# Minibinder variants against a Bacteroidota XRE family regulator

The target is an XRE family transcriptional regulator with a cupin sensor, from Bacteroidota.

Target sequence: MQEDILLQISSRLRETRKSQGITLQELANRAEVSKALISQIENNRTIPSLLVLINLIRSLGVDLNVFFEELANGAGNSRVLLRRSDEYQTFYKEDVREFAYRRILTKTVGGVPMDVVLLELQPRARRNKPIKTEAFEFKFLIRGEVEYIIGDEVHHLREGDSLFFDGRIPHRPANLTDSDALMLVFYFFVDKA

Starting binder: LSEAEDIKALIMRYGNKALAIVEDYERRHREASAMGSGPGVKALKRMLKQELDRKLDKLWRRFLRELREIKRRGREEMDRRFKNYD

Structure prediction before any mutation:
């Protein structure tokens, strides 16, 4: 909820910076803040103070009134979020490169933080050690086959199958085939506040 | 539409308040700079910056609190609707 407007702020800062051809380092120099802080703000990893936000907006040469007016106009469309697939960022959990994650979106709905990703498993990819996630997990198998060991149970998914489970139970996925597998995954985080 | 209109009005109201705070700071900072650059002027500028920081921090906290309240009311309305679906 508040996350949506903060995401819009971060997106507008990044879009404005990029449209002007300004690097993170150049903006950092103008605003007299670290490049790391700007990166965290643009990637919605931290909430800036209002002073920092105003300083960044002005360092981009944008009138504060114009920035807030454009932000306010965009808030009227906050009920719809469109993400283009070329915006998805690939990331990995731990050093396991056979499991490629592409984040589709992060959103809080009804007080529940949620992550939605595409998970690609290379042929023969598996984890040697069980993992735990502080979330309920929904998996939908788009392509391929995946085996999940959840606690002491073995669950086999084929294309079109879905699996919902408490990720706090130790679990590990495996692709035991010679083809890649692709899943759509929702994490509904069990947040301690 | 009501939630979206409330959020739009909130952003505009707090944006205008932030602008006024910044403009007041900048005017006073320019006036201080016109006095010179000695230790007394440096102290005055530090006090002005601390005042700016406090005012903007207070404003930001109020904005976020009011935004959460608008969202909370929307969730309560949604929850009432879901109770009617069995």
């Amino acid at each position: 909820m508040q996350e949506d407007i903060l995401l819009q702020i971060s997106s507008r800062l990044r879009e404005t910076r990029k449209s002007q051809g300004i690097t993170l380092q150049e903006l950092a120099n103008r605003a007299e803040v670290s490049k790391a802080l700007i990166s965290q703000i643009e990637n919605n990893r931290t909430i800036p103070s209002l002073l920092v936000l105003i300083n960044l907006i002005r360092s981009l040469g944008v009138d504060l009134n114009v920035f807030f007016e454009e932000l306010a106009n965009g808030a009227g469309n906050s009920r719809v979020l469109l993400r283009r697939s070329d915006e998805y960022q690939t990331f990995y959990k731990e050093d396991v490169r056979e499991f490629a994650y592409r984040r589709i979106l992060t959103k809080t709905v009804g007080g529940v933080p949620m992550d939605v990703v595409l998970l690609e498993l290379q042929p023969r990819a598996r984890r040697n050690k069980p993992i735990k996630t502080e979330a309920f997990e929904f998996k939908f198998l788009i392509r391929g086959e995946v085996e999940y060991i959840i606690g002491d149970e073995v669950h086999h998914l084929r294309e079109g199958d879905s699996l919902f489970f408490d990720g706090r139970i130790p679990h590990r996925p495996a692709n035991l085939t010679d083809s890649d597998a692709l899943m759509l995954v929702f994490y509904f985080f069990v947040d301690k506040a | 539409l009501s939630e979206a209109e409330d959020i739009k009005a909130l952003i505009m109201r707090y944006g205008n308040k932030a602008l006024a705070i910044v403009e007041d700071y900048e005017r006073r900072h320019r006036e201080a700079s016109a006095m010179g650059s000695g230790p007394g002027v440096k102290a005055l500028k530090r006090m002005l910056k601390q005042e700016l920081d406090r005012k903007l921090d207070k404003l930001w906290r109020r904005f976020l609190r009011e935004l959460r309240e608008i969202k909370r009311r929307g969730r309560e309305e949604m929850d009432r609707r879901f109770k009617n679906y069995d």

All structures and effects on binding described here are computed predictions, not measurements.

## 1. Positions 4 and 15

The starting binder is the first template. It receives tryptophan in place of Ala4 and glutamate in place of Gly15, first-helix residues that graze target Ala75 and Phe68, respectively. The predicted interface is far less stable. No reliable pose emerges; one or both sites may lack room for a large side chain.

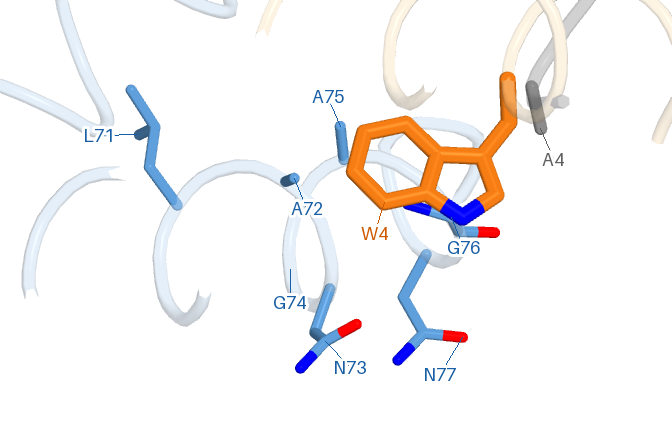
Tryptophan (orange) in place of Ala4 (gray), laid onto the template's pose near target Ala72, Ala75 and Gly76 (blue). In every panel, a dashed line is a polar contact in that particular model; the text goes by what most predictions agree on, which may be fewer bonds.

## 2. Positions 8 and 71

This trial examines tryptophan in place of Lys8 and tyrosine in place of Lys71. Lys8 rests on target Ala72 and hydrogen-bonds to Asn73, while Lys71, on the second helix, brushes target Asp4. Predicted binding is greatly diminished. The binder cannot be placed confidently, so contacts cannot show which change is responsible.

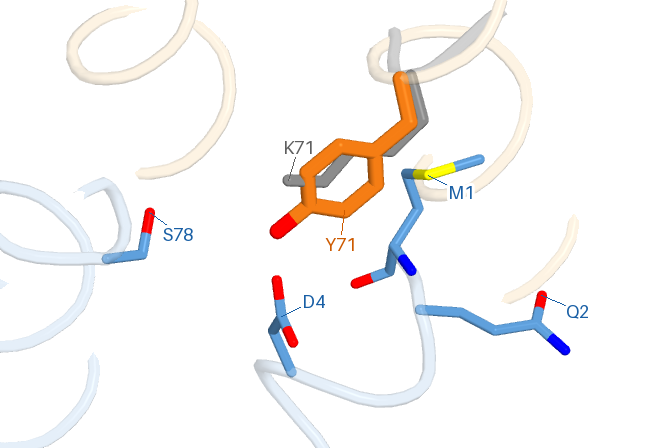
Tyrosine in place of Lys71, laid onto the template's pose near target Met1, Gln2 and Asp4.

## 3. Positions 52 and 56

The second helix takes glutamine in place of Leu52 and valine in place of Leu56. Leu52 skims target Leu51, and Leu56 sits against target Leu50, Leu51 and Ile54. Carrying both, the binder is expected to bind far worse than the template. Its pose is uncertain; a polar residue and a shorter one probably cover this hydrophobic patch poorly.

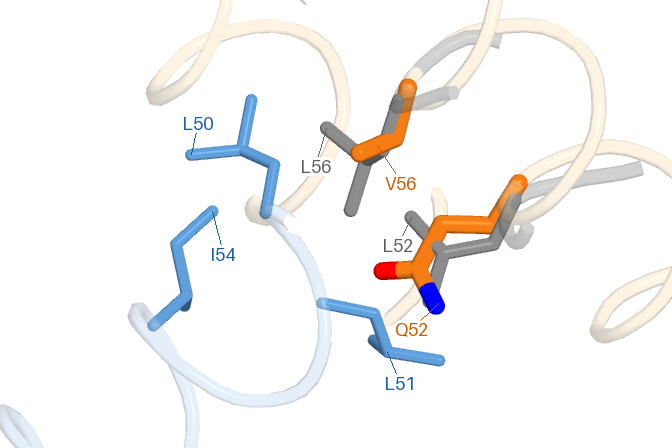
Glutamine in place of Leu52 and valine in place of Leu56, overlaid on the template's pose beside target Leu50, Leu51 and Ile54.

## 4. Position 19

The change is isoleucine in place of Leu19, a first-helix residue touching target Leu64. The predicted affinity exceeds the template's, and this variant becomes the template. Ile19 keeps that contact and adds target Asn65 and Phe68, suggesting that branching nearer the backbone fits this helical surface better.

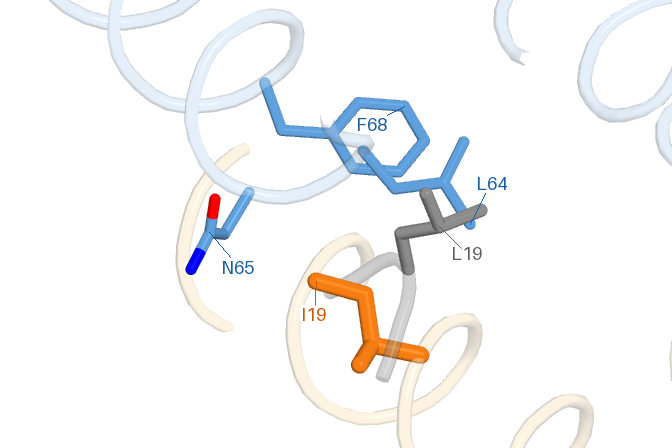
Isoleucine in place of Leu19, with target Leu64, Asn65 and Phe68.

## 5. Positions 8 and 85

Arginine goes in place of both Lys8, which meets target Ala72 and Asn73, and Tyr85, a tail residue without a steady partner. The variant shows about the same predicted binding, so the template stays. Arg8 keeps Ala72 but loses the hydrogen bond. The pose shifts, parting binder Met78 from target Thr106 and Phe189 and breaking binder Asp79's salt bridge to target Arg103. The contacts do not explain why this costs so little.

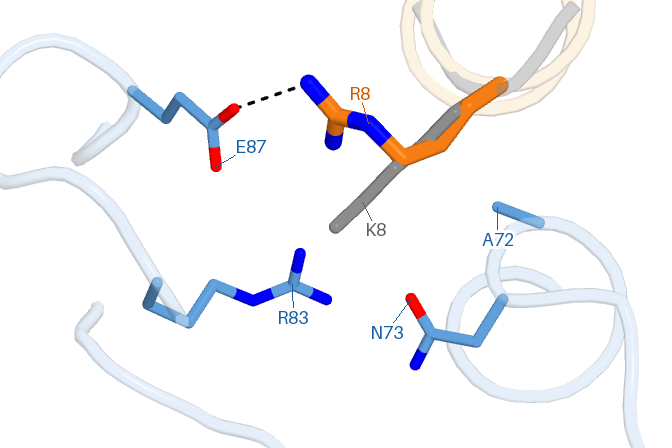
Arginine in place of Lys8 near target Ala72 and Asn73, with the template laid onto the new pose.

## 6. Positions 18 and 78

This trial puts tyrosine in place of Ala18 and asparagine in place of Met78. Ala18 lightly touches target Leu50, Ile54 and Phe68; Met78 lies on target strand residues Thr106, Pro113 and Phe189. When the pair is modeled, the complex is strongly destabilized. No dependable pose remains, perhaps through crowding at 18, lost nonpolar packing at 78, or both.

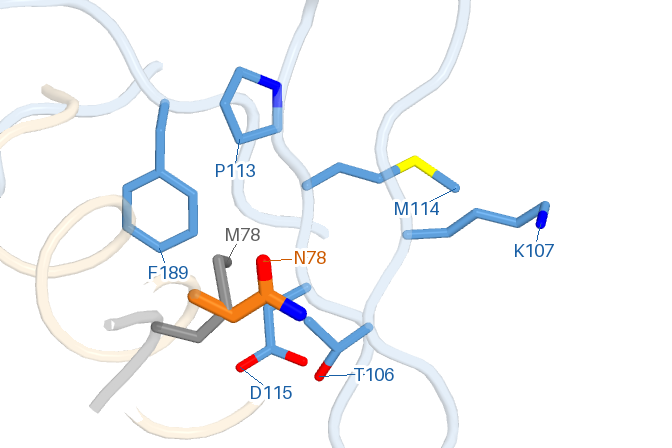
Asparagine in place of Met78, laid onto the template's pose near target Thr106, Pro113 and Phe189.

## 7. Positions 26 and 81

The changes are valine in place of Glu26 and leucine in place of Arg81. Glu26 forms a salt bridge with target Arg58; Arg81 forms another with target Asp191 and leans on Phe189. The modeled interface is much less stable. Val26 hardly reaches Arg58, Leu81 has no lasting contact, and binder Leu59 leaves target Leu50. Lost charge pairing is a likely cause, though neither change is isolated.

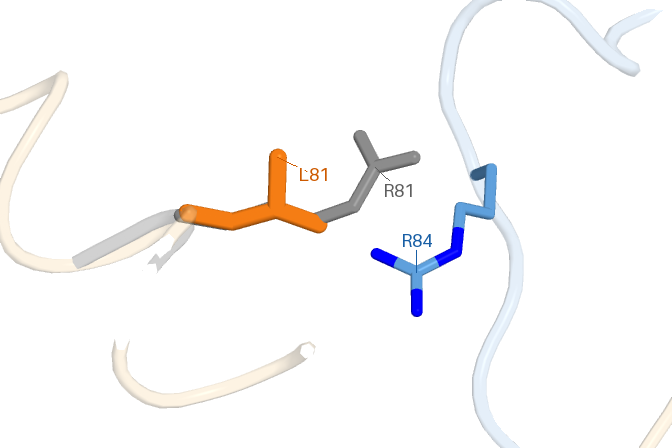
Leucine in place of Arg81, with target Arg84 and the template laid onto the new pose.

## 8. Position 78

Here leucine is examined in place of Met78, which contacts target Thr106, Pro113 and Phe189. Predicted binding is essentially unaffected, and the template stays. Leu78 trades target Pro113 for Asp115, so another nonpolar side chain seems adequate. Elsewhere, binder Lys71 pairs with target Asp4 and binder Tyr85 meets target Tyr101, while Arg81 loses its salt bridge.

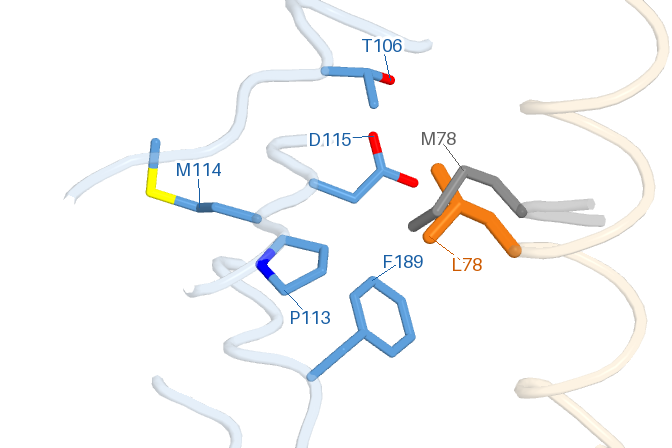
Leucine in place of Met78, with target Thr106, Pro113, Asp115 and Phe189.

## 9. Position 84

Glutamate goes in place of Asn84, which hydrogen-bonds to target Glu94 from the end of the second helix. Carrying it, the binder is predicted to bind like the template, which is retained. Glu84 pairs with target Arg127 and touches Ile131; binder Lys71 again gains a salt bridge as Arg81 loses one. These exchanges may roughly cancel.

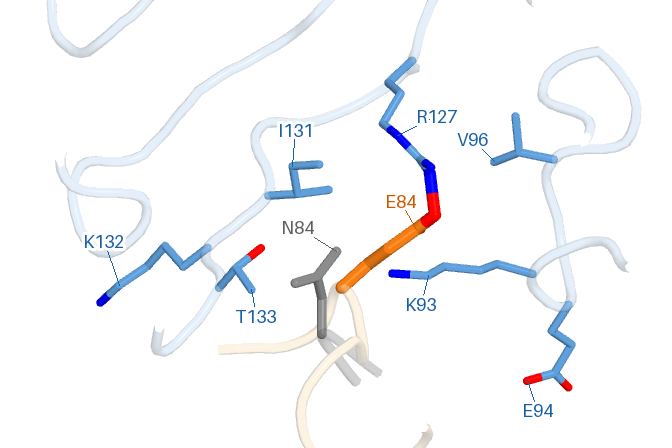
Glutamate in place of Asn84, with target Glu94, Arg127 and Ile131.

## 10. Positions 82 and 84

The binder takes threonine in place of Phe82 and aspartate in place of Asn84. Phe82 lies against target Lys93, Asp115, Tyr187 and Phe189, and Asn84 bonds to target Glu94. The computed affinity about equals the template's, and neither change is kept. Thr82 and Asp84 make backbone hydrogen bonds with target Lys93 and Thr133, respectively. Binder Tyr85 settles on target Lys93 and Tyr101, possibly compensating for the missing ring.

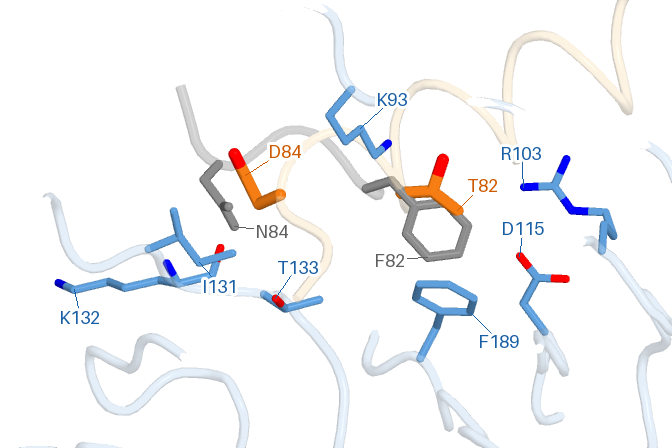
Threonine in place of Phe82 and aspartate in place of Asn84, with target Lys93, Asp115, Thr133 and Phe189.

## 11. Positions 26 and 71

The changes are aspartate in place of Glu26, the partner of target Arg58, and tyrosine in place of Lys71, which in this template touches target Met1. The variant shows better predicted binding and becomes the template. Asp26 preserves the salt bridge, while Tyr71 lies against Met1 and hydrogen-bonds to its backbone. Binder Ile7 and Val22 reach target Ala75 and Leu64, respectively, though Arg81 loses its bridge.

The shorter acid may draw the helix closer, but either change could supply the gain. The result also casts suspicion on Trp8, rather than Tyr71, in trial 2.

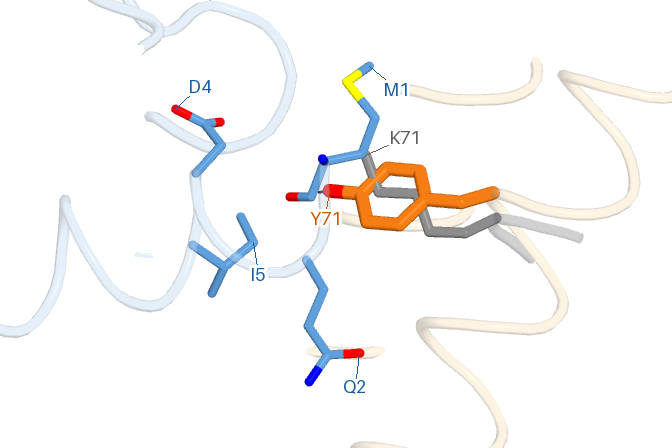
Tyrosine in place of Lys71, with target Met1, Gln2, Asp4 and Ile5.

## 12. Positions 49 and 64

The second helix receives tyrosine in place of Lys49, which rests on target Leu51, and phenylalanine in place of Leu64, which grazes target Gln2. When both are modeled, the complex is stabilized, and both join the template. Tyr49 keeps Leu51 and hydrogen-bonds to target Asn55, while Phe64 reaches target Leu6. Binder Trp60 moves from Leu6 to target Leu53, binder Phe63 meets target Ile5, and Ile7 loses its contact. Together the rings probably cover the hydrophobic helices more fully.

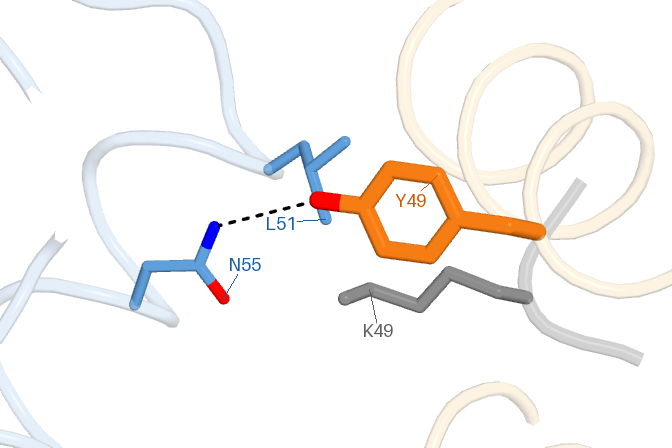
Tyrosine in place of Lys49, with target Leu51 and Asn55.

## 13. Positions 75 and 81

This trial puts methionine in place of Arg75 and lysine in place of Arg81. Arg75 hydrogen-bonds to target Gln89 and lies against the like-charged Arg103; Arg81 rests on target Phe189. The predicted interface is about as stable as before, and the template stays. Met75 still touches Arg103, while Lys81 only brushes target Pro113. Relief of repulsion may offset the lost contacts.

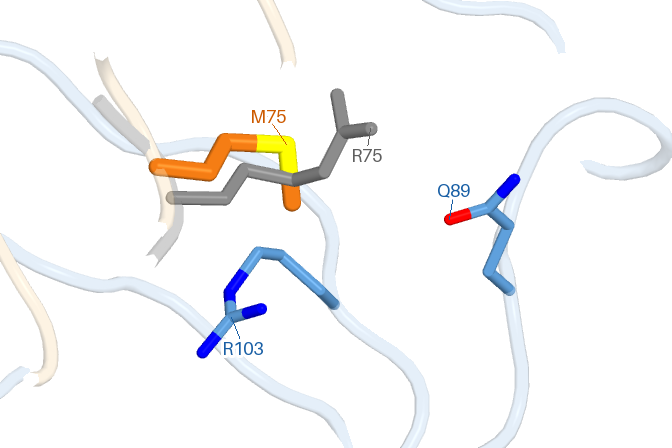
Methionine in place of Arg75, with target Gln89 and Arg103.

## 14. Position 56

Here proline is examined in place of Leu56, which covers target Leu50, Leu51 and Ile54. Predicted binding is sharply diminished. Pro56 retains only Leu50, binder Tyr49 loses its hydrogen bond, and the tail's contacts rearrange. Proline may distort the helix, and like valine in trial 3 it probably lacks leucine's reach.

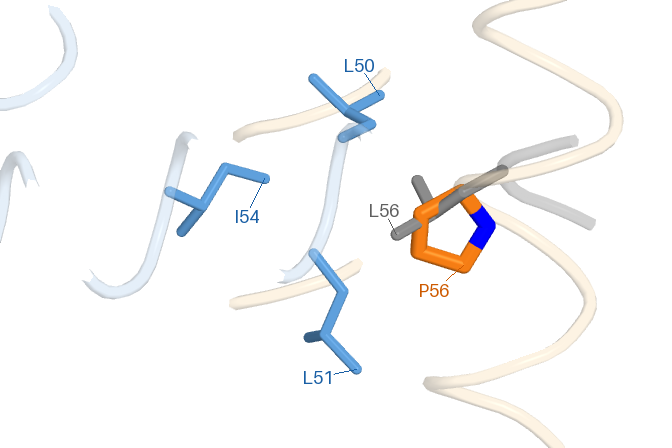
Proline in place of Leu56, with target Leu50, Leu51 and Ile54.

## 15. Positions 4 and 82

Isoleucine goes in place of Ala4, now against target Gly76, and leucine in place of Phe82, now against target Lys93, Tyr101 and Tyr187. Carrying both, the binder is expected to bind like the template, which is retained. Ile4 keeps Gly76, Leu82 has no consistent partner, and binder Lys8 loses its hydrogen bond. As in trial 10, the ring at 82 appears dispensable.

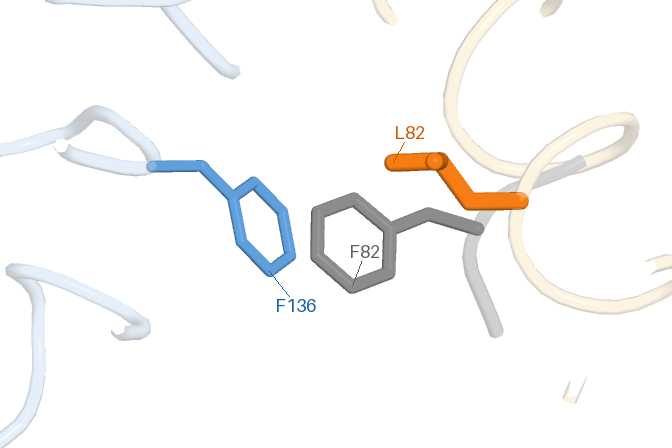
Leucine in place of Phe82, with target Phe136 and the template laid onto the new pose.

## 16. Position 8

The change is glutamate in place of Lys8, which touches target Ala72 and hydrogen-bonds to Asn73. The predicted affinity roughly equals the template's, so the change is not kept. Glu8 holds only Ala72, suggesting that neither positive charge nor the hydrogen bond matters much here.

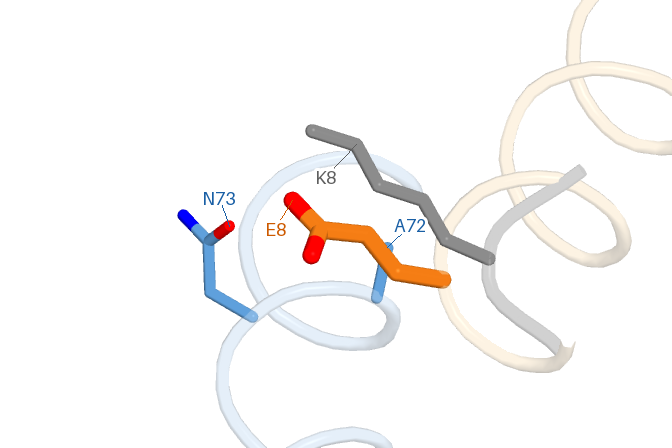
Glutamate in place of Lys8, with target Ala72 and Asn73.

## Final design and target preferences

The best design is the trial 12 variant, carrying Ile19, Asp26, Tyr49, Phe64 and Tyr71. It is predicted to bind far better than the start, with a confidently modeled interface.

Final sequence: LSEAEDIKALIMRYGNKAIAIVEDYDRRHREASAMGSGPGVKALKRMLYQELDRKLDKLWRRFFRELREIYRRGREEMDRRFKNYD

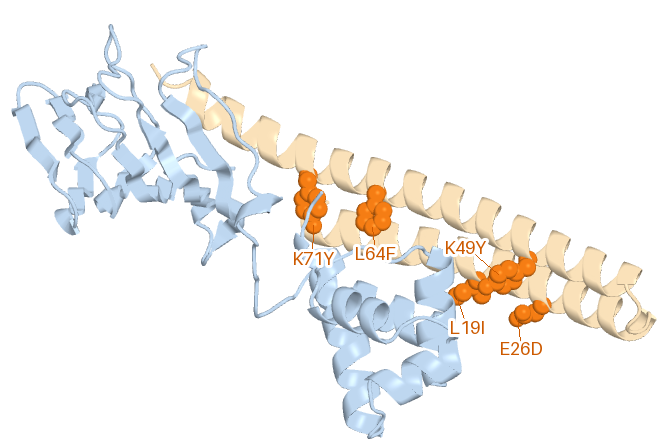
The final complex, with the target pale blue, the binder pale orange and side chains differing from the start as orange spheres.

The predictions favor hydrophobic coverage of the target's helices: isoleucine at 19 against target Leu64 and Phe68, and leucine at 56 against target Leu50, Leu51 and Ile54. Binder Ile11, Met12, Trp60 and Leu67 extend this surface but are never varied. Tyrosine at 49 with phenylalanine at 64 is favored as a pair. So is aspartate at 26, facing target Arg58, with tyrosine at 71, although Tyr71 is not among the final interface contacts.

Against the target's strands, methionine or leucine suits position 78, while binder positions 8, 75, 81, 82 and 84 allow some variety. The predictions argue against proline at 56. On the less certain evidence of paired changes, they also disfavor shortening Leu56, large residues at 15 or 18, tryptophan at 4 or 8, polar residues at 52 or 78, and removing the acid at 26.